# Designing a minibinder for a CBS domain-containing protein

The target is a CBS domain-containing protein from a bacterium of the candidate phyla, and the sequence here may represent just one domain. Its binding site combines an exposed strand edge, available for backbone hydrogen bonds, with a neighboring helix and loops bearing both positive and negative charges.

Target sequence: MRLRVREVMTREPFTIDPDAPLATAMAVMRQKEIRHLPVVDDAGRLLGVLSDRDLRSAALAPALAEHLSRAARRRLQGIGATLERLRVRDAMTWGVVTTVPEATLAHAAAVMLERRVGSLPVCEEGRLVAMLTERDVLKALLMEMPPVRGLDPDTFLW

Starting minibinder, 92 residues: MKIVFYVRLPKRNLSPEEFKEFKEEVRDLAEALEDLAEENGLKLTVGSKDGRIYLQFDFIDPEDPNYLEKLDALIEALKEAGIPYNSVTIIL

Predicted starting complex, target first:
């Protein structure tokens, strides 16, 4: 593909602070219908990504405690696993592989496949500027291909 | 081509002295990575900018076909060296 990430990336992504309560992050992700929420500091520097899988893991641990041994329940209580007590940084994914606006879309897609991720933060010198999603990549593919008979790329992707 | 790791700081607001001390710890830990980098055709630099510490691996061959495999190897090497990081990027 000749396209660059900057041509198809999703600009102005919603973000959250690492010290925000995890319950706040869950509310944002539900209200905005997003599955991956980048976590940034005051300077917009990427620290991690919070996924709906991360939220489910953090939220379900207390609910499972009632089916566990006394020792397992004690361990869960000692961890402080409620959404109101956990901060975003306690549940987020650290060590995030990212891309840059200047990267080719082919390179970014290869990274997404290799890392088995559905989205890729787009950064400039470690600052978050966008997100690249699988949907963005698929839309770009259709932009460079002959029209699919009976399908409008804008209608098909929505 | 280069691979850049942005190191995770131990807390949100480091004094200038704390930052300098932590950067030196990172440099000491990164020494364990210098031979691995050279063996893989990479040149390691430890630096800082705008309150961040980074490990930069510059490719000697700018068209190295194995850069994704080398990214995976570096991720494992940082884990083994005990260098936590927030994010990593390949810059072509």
């Amino acid at each position: 593909m000749r396209l660059r990430v900057r041509e198809v990336m999703t600009r102005e992504p919603f973000t959250i602070d690492p010290d925000a309560p995890l319950a706040t992050a869950m509310a944002v992700m539900r209200q905005k219908e997003i599955r991956h929420l980048p976590v940034v500091d005051d300077a917009g520097r990427l620290l991690g990504v919070l996924s709906d899988r991360d939220l489910r893991s953090a939220a379900l641990a207390p609910a499972l405690a009632e089916h566990l041994s006394r020792a397992a329940r004690r361990r869960l209580q000692g961890i402080g696993a409620t959404l109101e007590r956990l901060r975003v940084r306690d549940a987020m994914t650290w060590g995030v592989v990212t891309t840059v606006p200047e990267a080719t879309l082919a390179h970014a897609a290869a990274v997404m496949l290799e890392r088995r991720v559905g989205s890729l933060p787009v950064c400039e010198e470690g600052r978050l500027v966008a997100m690249l999603t699988e949907r963005d990549v698929l839309k770009a593919l259709l932009m460079e291909m002959p029209p699919v008979r009976g399908l409008d790329p804008d209608t098909f992707l929505w | 081509m280069k691979i850049v790791f942005y190191v995770r700081l131990p807390k949100r607001n480091l004094s200038p002295e704390e930052f300098k001390e932590f950067k030196e710890e990172v440099r000491d830990l990164a020494e364990a990575l210098e031979d691995l980098a050279e063996e893989n055709g990479l040149k390691l630099t430890v630096g800082s900018k705008d309150g961040r510490i980074y490990l930069q691996f510059d490719f000697i061959d700018p068209e190295d076909p194995n850069y994704l495999e080398k990214l995976d190897a570096l991720i494992e090497a940082l884990k083994e060296a005990g260098i936590p990081y927030n994010s990593v990027t390949i810059i072509l």

All structures here are computed, and every effect on binding is a prediction untested by experiment. Each variant is compared with the parent sequence, meaning the best design up to that point.

1. What does R12→K do in a binder loop? Predicted binding is essentially unchanged. Arginine forms salt bridges with target D17 and D19, while lysine keeps the one to D19. The bridge to D17 seems dispensable, and the parent sequence stays as it is.

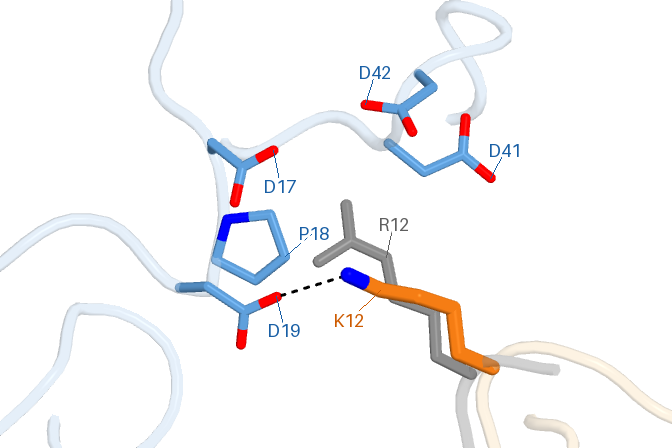
R12→K near target D17 and D19, with the old side chain gray, the new one orange and target residues blue. Only one of the repeated predictions is pictured each time, with dashes for its possible hydrogen bonds; the description keeps to bonds found in a majority of the models.

2. How does L71→I fare in the binder's second helix? It comes out far behind in the prediction. Leucine grazes target V97, whereas isoleucine grazes target R115, and binder R52 gains a salt bridge to target E125. These contacts hardly explain so large a loss, though isoleucine branches close to the backbone and may fit the helix less well. L71 stays.

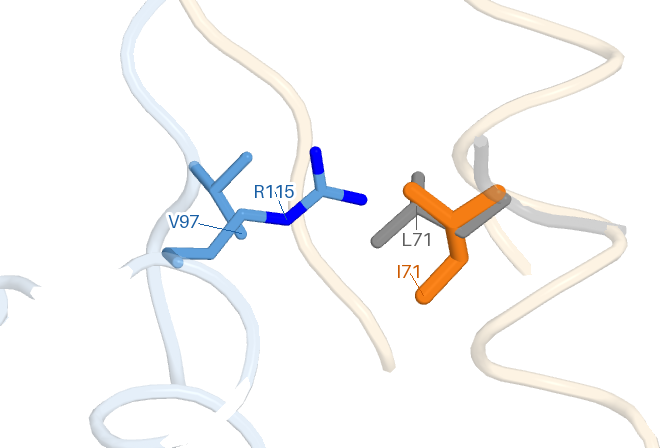
L71→I with target V97 and R115.

3. What follows when D72→Y replaces an acid on that helix with an aromatic ring? The predicted effect is neutral. Aspartate forms a salt bridge with target R115 but sits near the negative target E114. Tyrosine rests against both, and binder N86 gains a hydrogen bond to the backbone of target L47. Gains and losses may cancel, and D72 is retained.

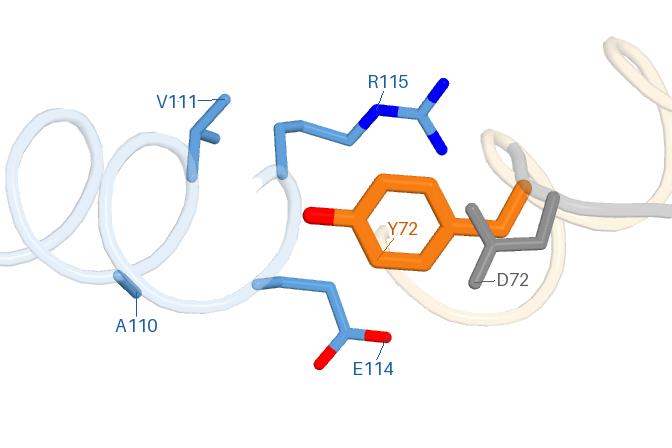
D72→Y beside target A110, V111, E114 and R115.

4. What about A77→G, farther along the helix? This variant is a better predicted binder and becomes the parent sequence. Neither residue makes lasting contact with the target. Binder N86 gains a hydrogen bond to the backbone of target L47, but that bond also appears with D72→Y without a net benefit, so the cause is unclear.

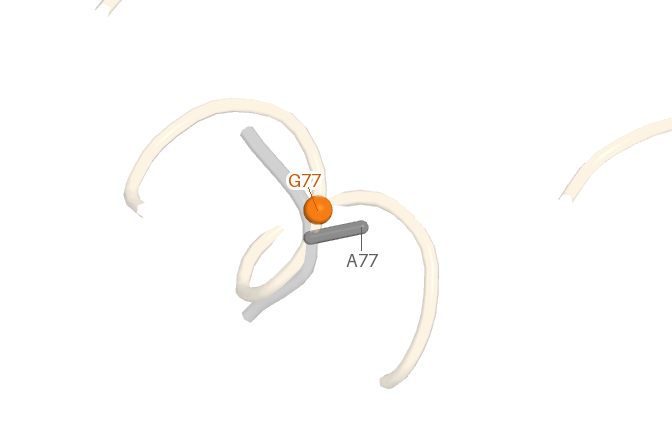
A77→G, with no target residue near enough to be drawn.

5. How does the binder respond to Y85→N, in the loop before its fourth strand? The predicted effect is strongly negative, and the edit is dropped. Tyrosine lies against target G95, and their backbones share a hydrogen bond. With asparagine, the binder cannot be placed reliably on the target. A large ring may help seat this loop, although there are no dependable new contacts to compare.

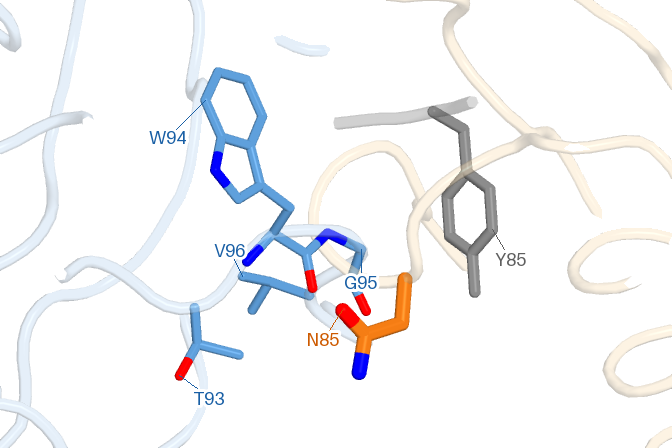
Y85→N overlaid on the parent sequence's pose, near target T93, W94, G95 and V96.

6. What happens when R52→Q removes a charge from the binder's third strand? The variant comes out ahead in the prediction. Arginine presses against target R45, positive against positive, and hydrogen-bonds to the backbone of target G126. Glutamine still contacts R45 and bonds to the backbone of target E125 instead. Relief of repulsion is the likely benefit, and it comes despite loss of the hydrogen bond from binder N86 to target L47. Q52 joins G77 in the parent sequence.

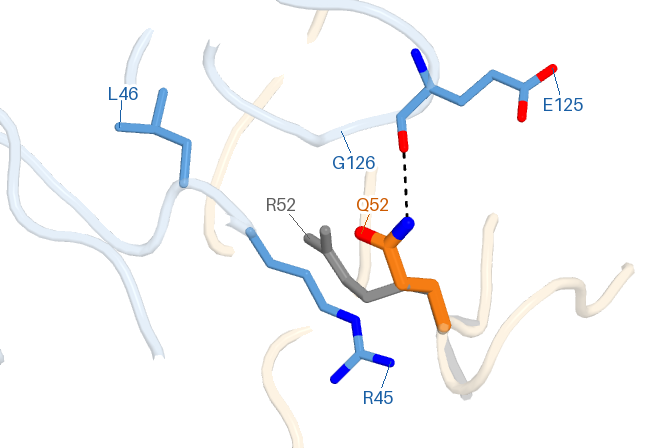
R52→Q among target R45, L46, E125 and G126.

7. Does reversing a loop charge with K11→E matter? The prediction stays about level. Neither side chain engages the target consistently in this setting, which may be why the charge makes little difference. The parent sequence keeps K11.

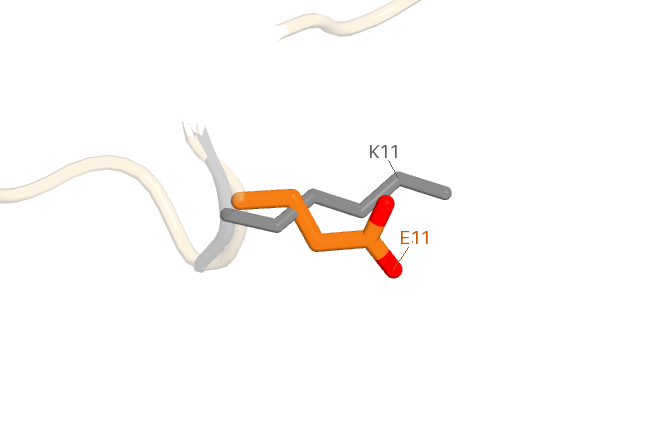
K11→E, with no target residue within drawing distance.

8. What comes of I91→A, which shortens a side chain on the binder's fourth strand? It is about as good a predicted binder as the parent sequence. Both residues only brush target V100, suggesting that isoleucine's bulk adds little. Binder L92 also loses contact with target H107 at no evident cost. The edit is not adopted here.

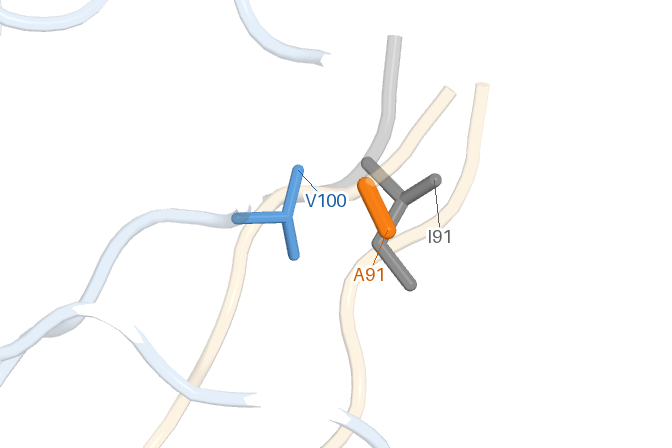
I91→A next to target V100.

9. How do K11→E, S87→H and I91→A behave together? The predicted effect is positive, and all three enter the parent sequence. Where serine only skims the target, binder H87 nestles against target L46, V96, T98 and G126 and hydrogen-bonds to the L46 backbone. Binder E11 now forms salt bridges with target R87 and R89, and A91 settles onto target V100. Binder I90 gains a backbone hydrogen bond with target T98 and contact with V111, while binder Y6 bonds to the backbone of target G126. In exchange, binder R12 loses its salt bridges and Y85 its backbone bond. Histidine is a plausible contributor because the other edits are neutral singly, but this variant cannot separate their shares.

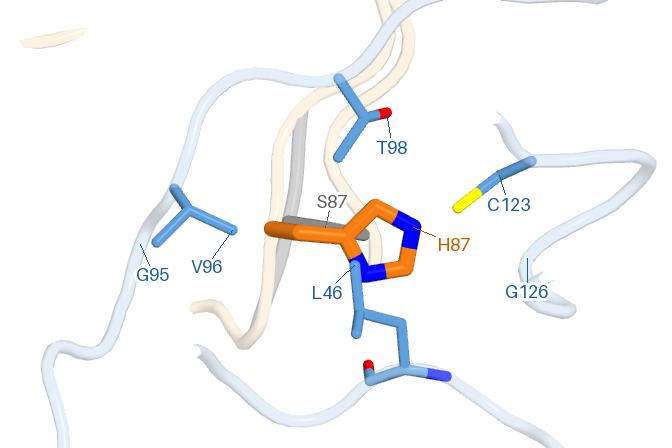
S87→H among target L46, V96, T98 and G126.

10. Where does Y6→R, on the binder's first strand, leave the design? It is a much poorer predicted binder, so Y6 stays. Tyrosine lies over target E125 and G126 and bonds to the G126 backbone. Arginine bonds to the backbone of target L46 instead, bringing its charge close to target R45. Binder Q52 and H87 both lose their hydrogen bonds to the target, and H87 loses contact with G126. Repulsion and the disturbance of these neighbors probably both contribute.

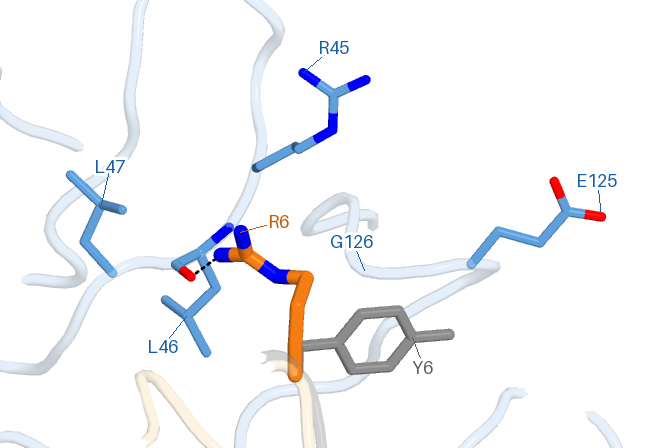
Y6→R near target R45, L46, E125 and G126.

11. What is the combined effect of N13→K, L78→H and L92→H? Predicted binding hardly moves, and none is kept. Binder positions 13 and 78 have no persistent target contact before or after. H92 touches target H107, as leucine does, and also reaches target A103, with no apparent net advantage.

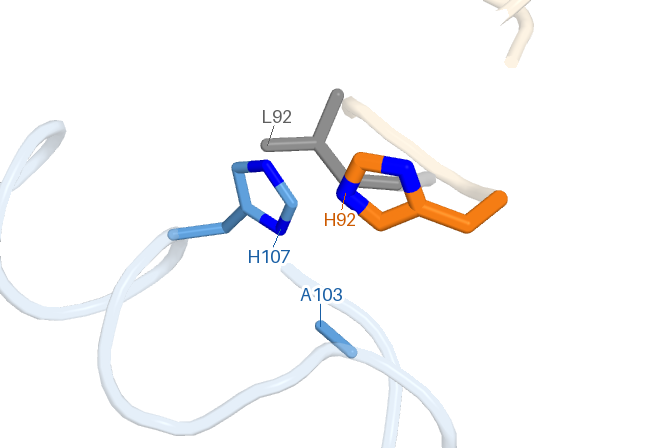
L92→H beside target A103 and H107.

12. What if H87→S restores serine while E11 and A91 remain? The variant falls behind in the prediction, so H87 stays. Histidine's close fit and its hydrogen bond to target L46 give way to glancing contacts. Binder I90 loses its backbone bond to target T98, and E11 its bridge to target R89, although binder R12 regains target D17 and D19. This reversal isolates a contribution from histidine, which may fill a space beside the paired strands and so steady the wider interface.

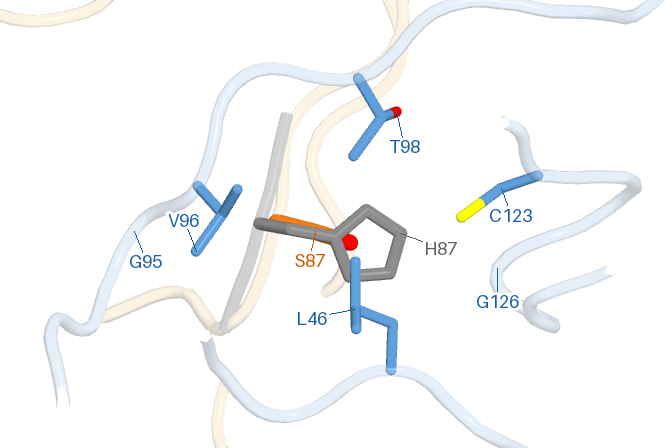
H87→S with target L46, V96, T98 and G126.

13. How does a variant with Q52→Y, Y85→W and I90→S compare? Its predicted effect is large and negative, and the parent sequence stands. Y52 keeps glutamine's contact with target R45 but shifts the hydrogen bond from target E125 to G126. W85 lies against target G95, as tyrosine does. S90 makes only faint contacts, giving up isoleucine's packing against target V97 and V111 and its backbone bond to T98. A small polar residue seems poorly suited to those valines, but any of the three edits could share the blame.

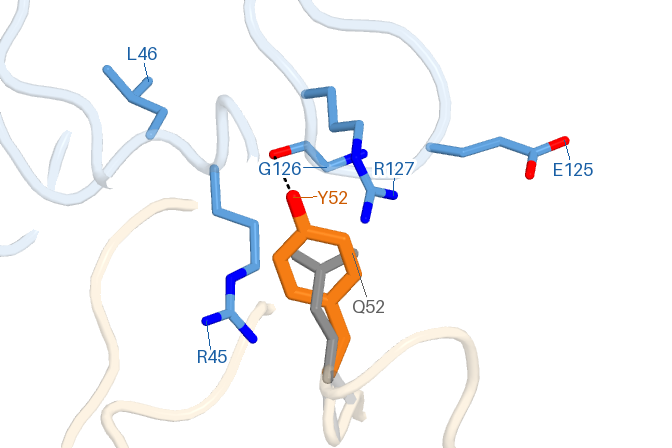
Q52→Y near target R45, E125, G126 and R127.

14. And what of K20→R, Y85→F and L92→H together? The prediction is roughly a tie, and the edits are set aside. Binder position 20 has no stable target contact either way. F85 retains contact with target G95 and restores the backbone bond there, suggesting that tyrosine's hydroxyl is not essential. H92 adds target A103 to its contact with H107. Binder N86 gains a backbone bond to target V96 while I90 loses target V111, so small effects could be offsetting one another.

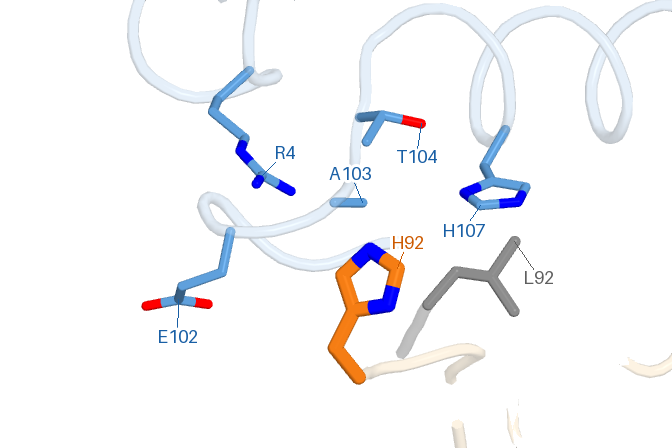
L92→H among target R4, E102, A103, T104 and H107.

15. What does L92→H do alone? It makes no appreciable difference to predicted binding, and L92 remains. Either side chain rests against target H107, so this terminal position appears tolerant. Binder I90 again loses contact with target V111, which suggests that this particular contact is not decisive.

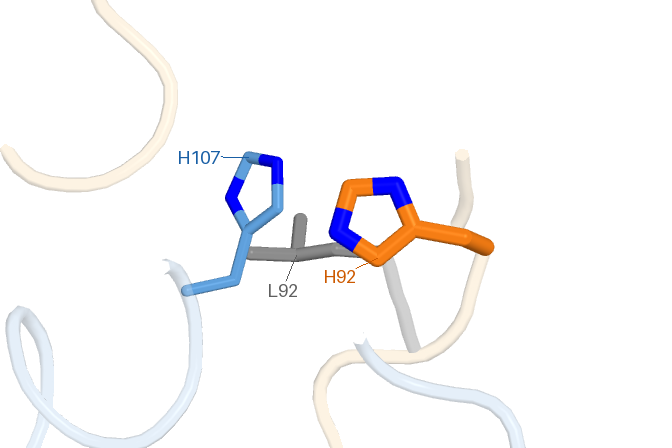
L92→H against target H107.

The best design overall is variant 9, which carries K11→E, R52→Q, A77→G, S87→H and I91→A. It is a far better predicted binder than the starting design, and its interface is modeled with confidence.

Final sequence: MKIVFYVRLPERNLSPEEFKEFKEEVRDLAEALEDLAEENGLKLTVGSKDGQIYLQFDFIDPEDPNYLEKLDALIEGLKEAGIPYNHVTIAL

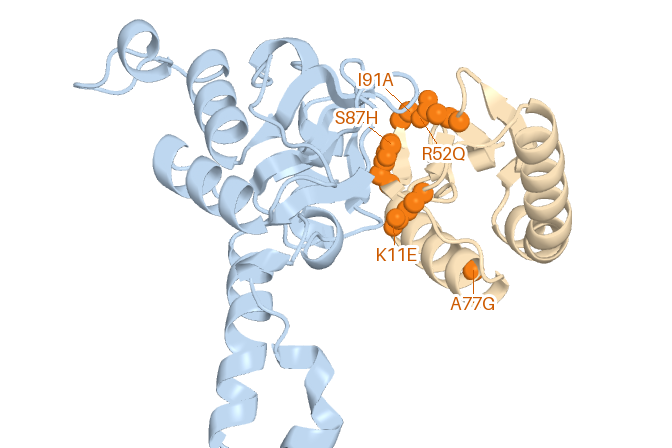
The whole final complex, with the target pale blue, the binder pale orange and side chains that differ from the start shown as orange spheres.

What, then, does this target want? The predictions favor a binder strand paired with target G95 through T98, using the backbones of binder N86, V88 and I90. Along it they favor histidine over serine at 87, where the ring supplies both packing and a hydrogen bond. Nonpolar V88 and I90 cover target V97, although neither is edited alone. Just before the strand, an aromatic residue at 85 appears suitable, whether tyrosine or probably phenylalanine.

Around that core, the predictions favor binder Y6 against target E125 and G126, neutral Q52 beside target R45, and leucine at binder position 71. Binder G77 is favored for reasons the contacts leave open, while the separate value of E11 and A91 is unproven. Binder positions 12, 72, 91 and 92 tolerate the edits tried. The modeled outcomes argue against positive charge near target R45, isoleucine at binder position 71, and small polar side chains in place of the binder's rings at 85 and 87.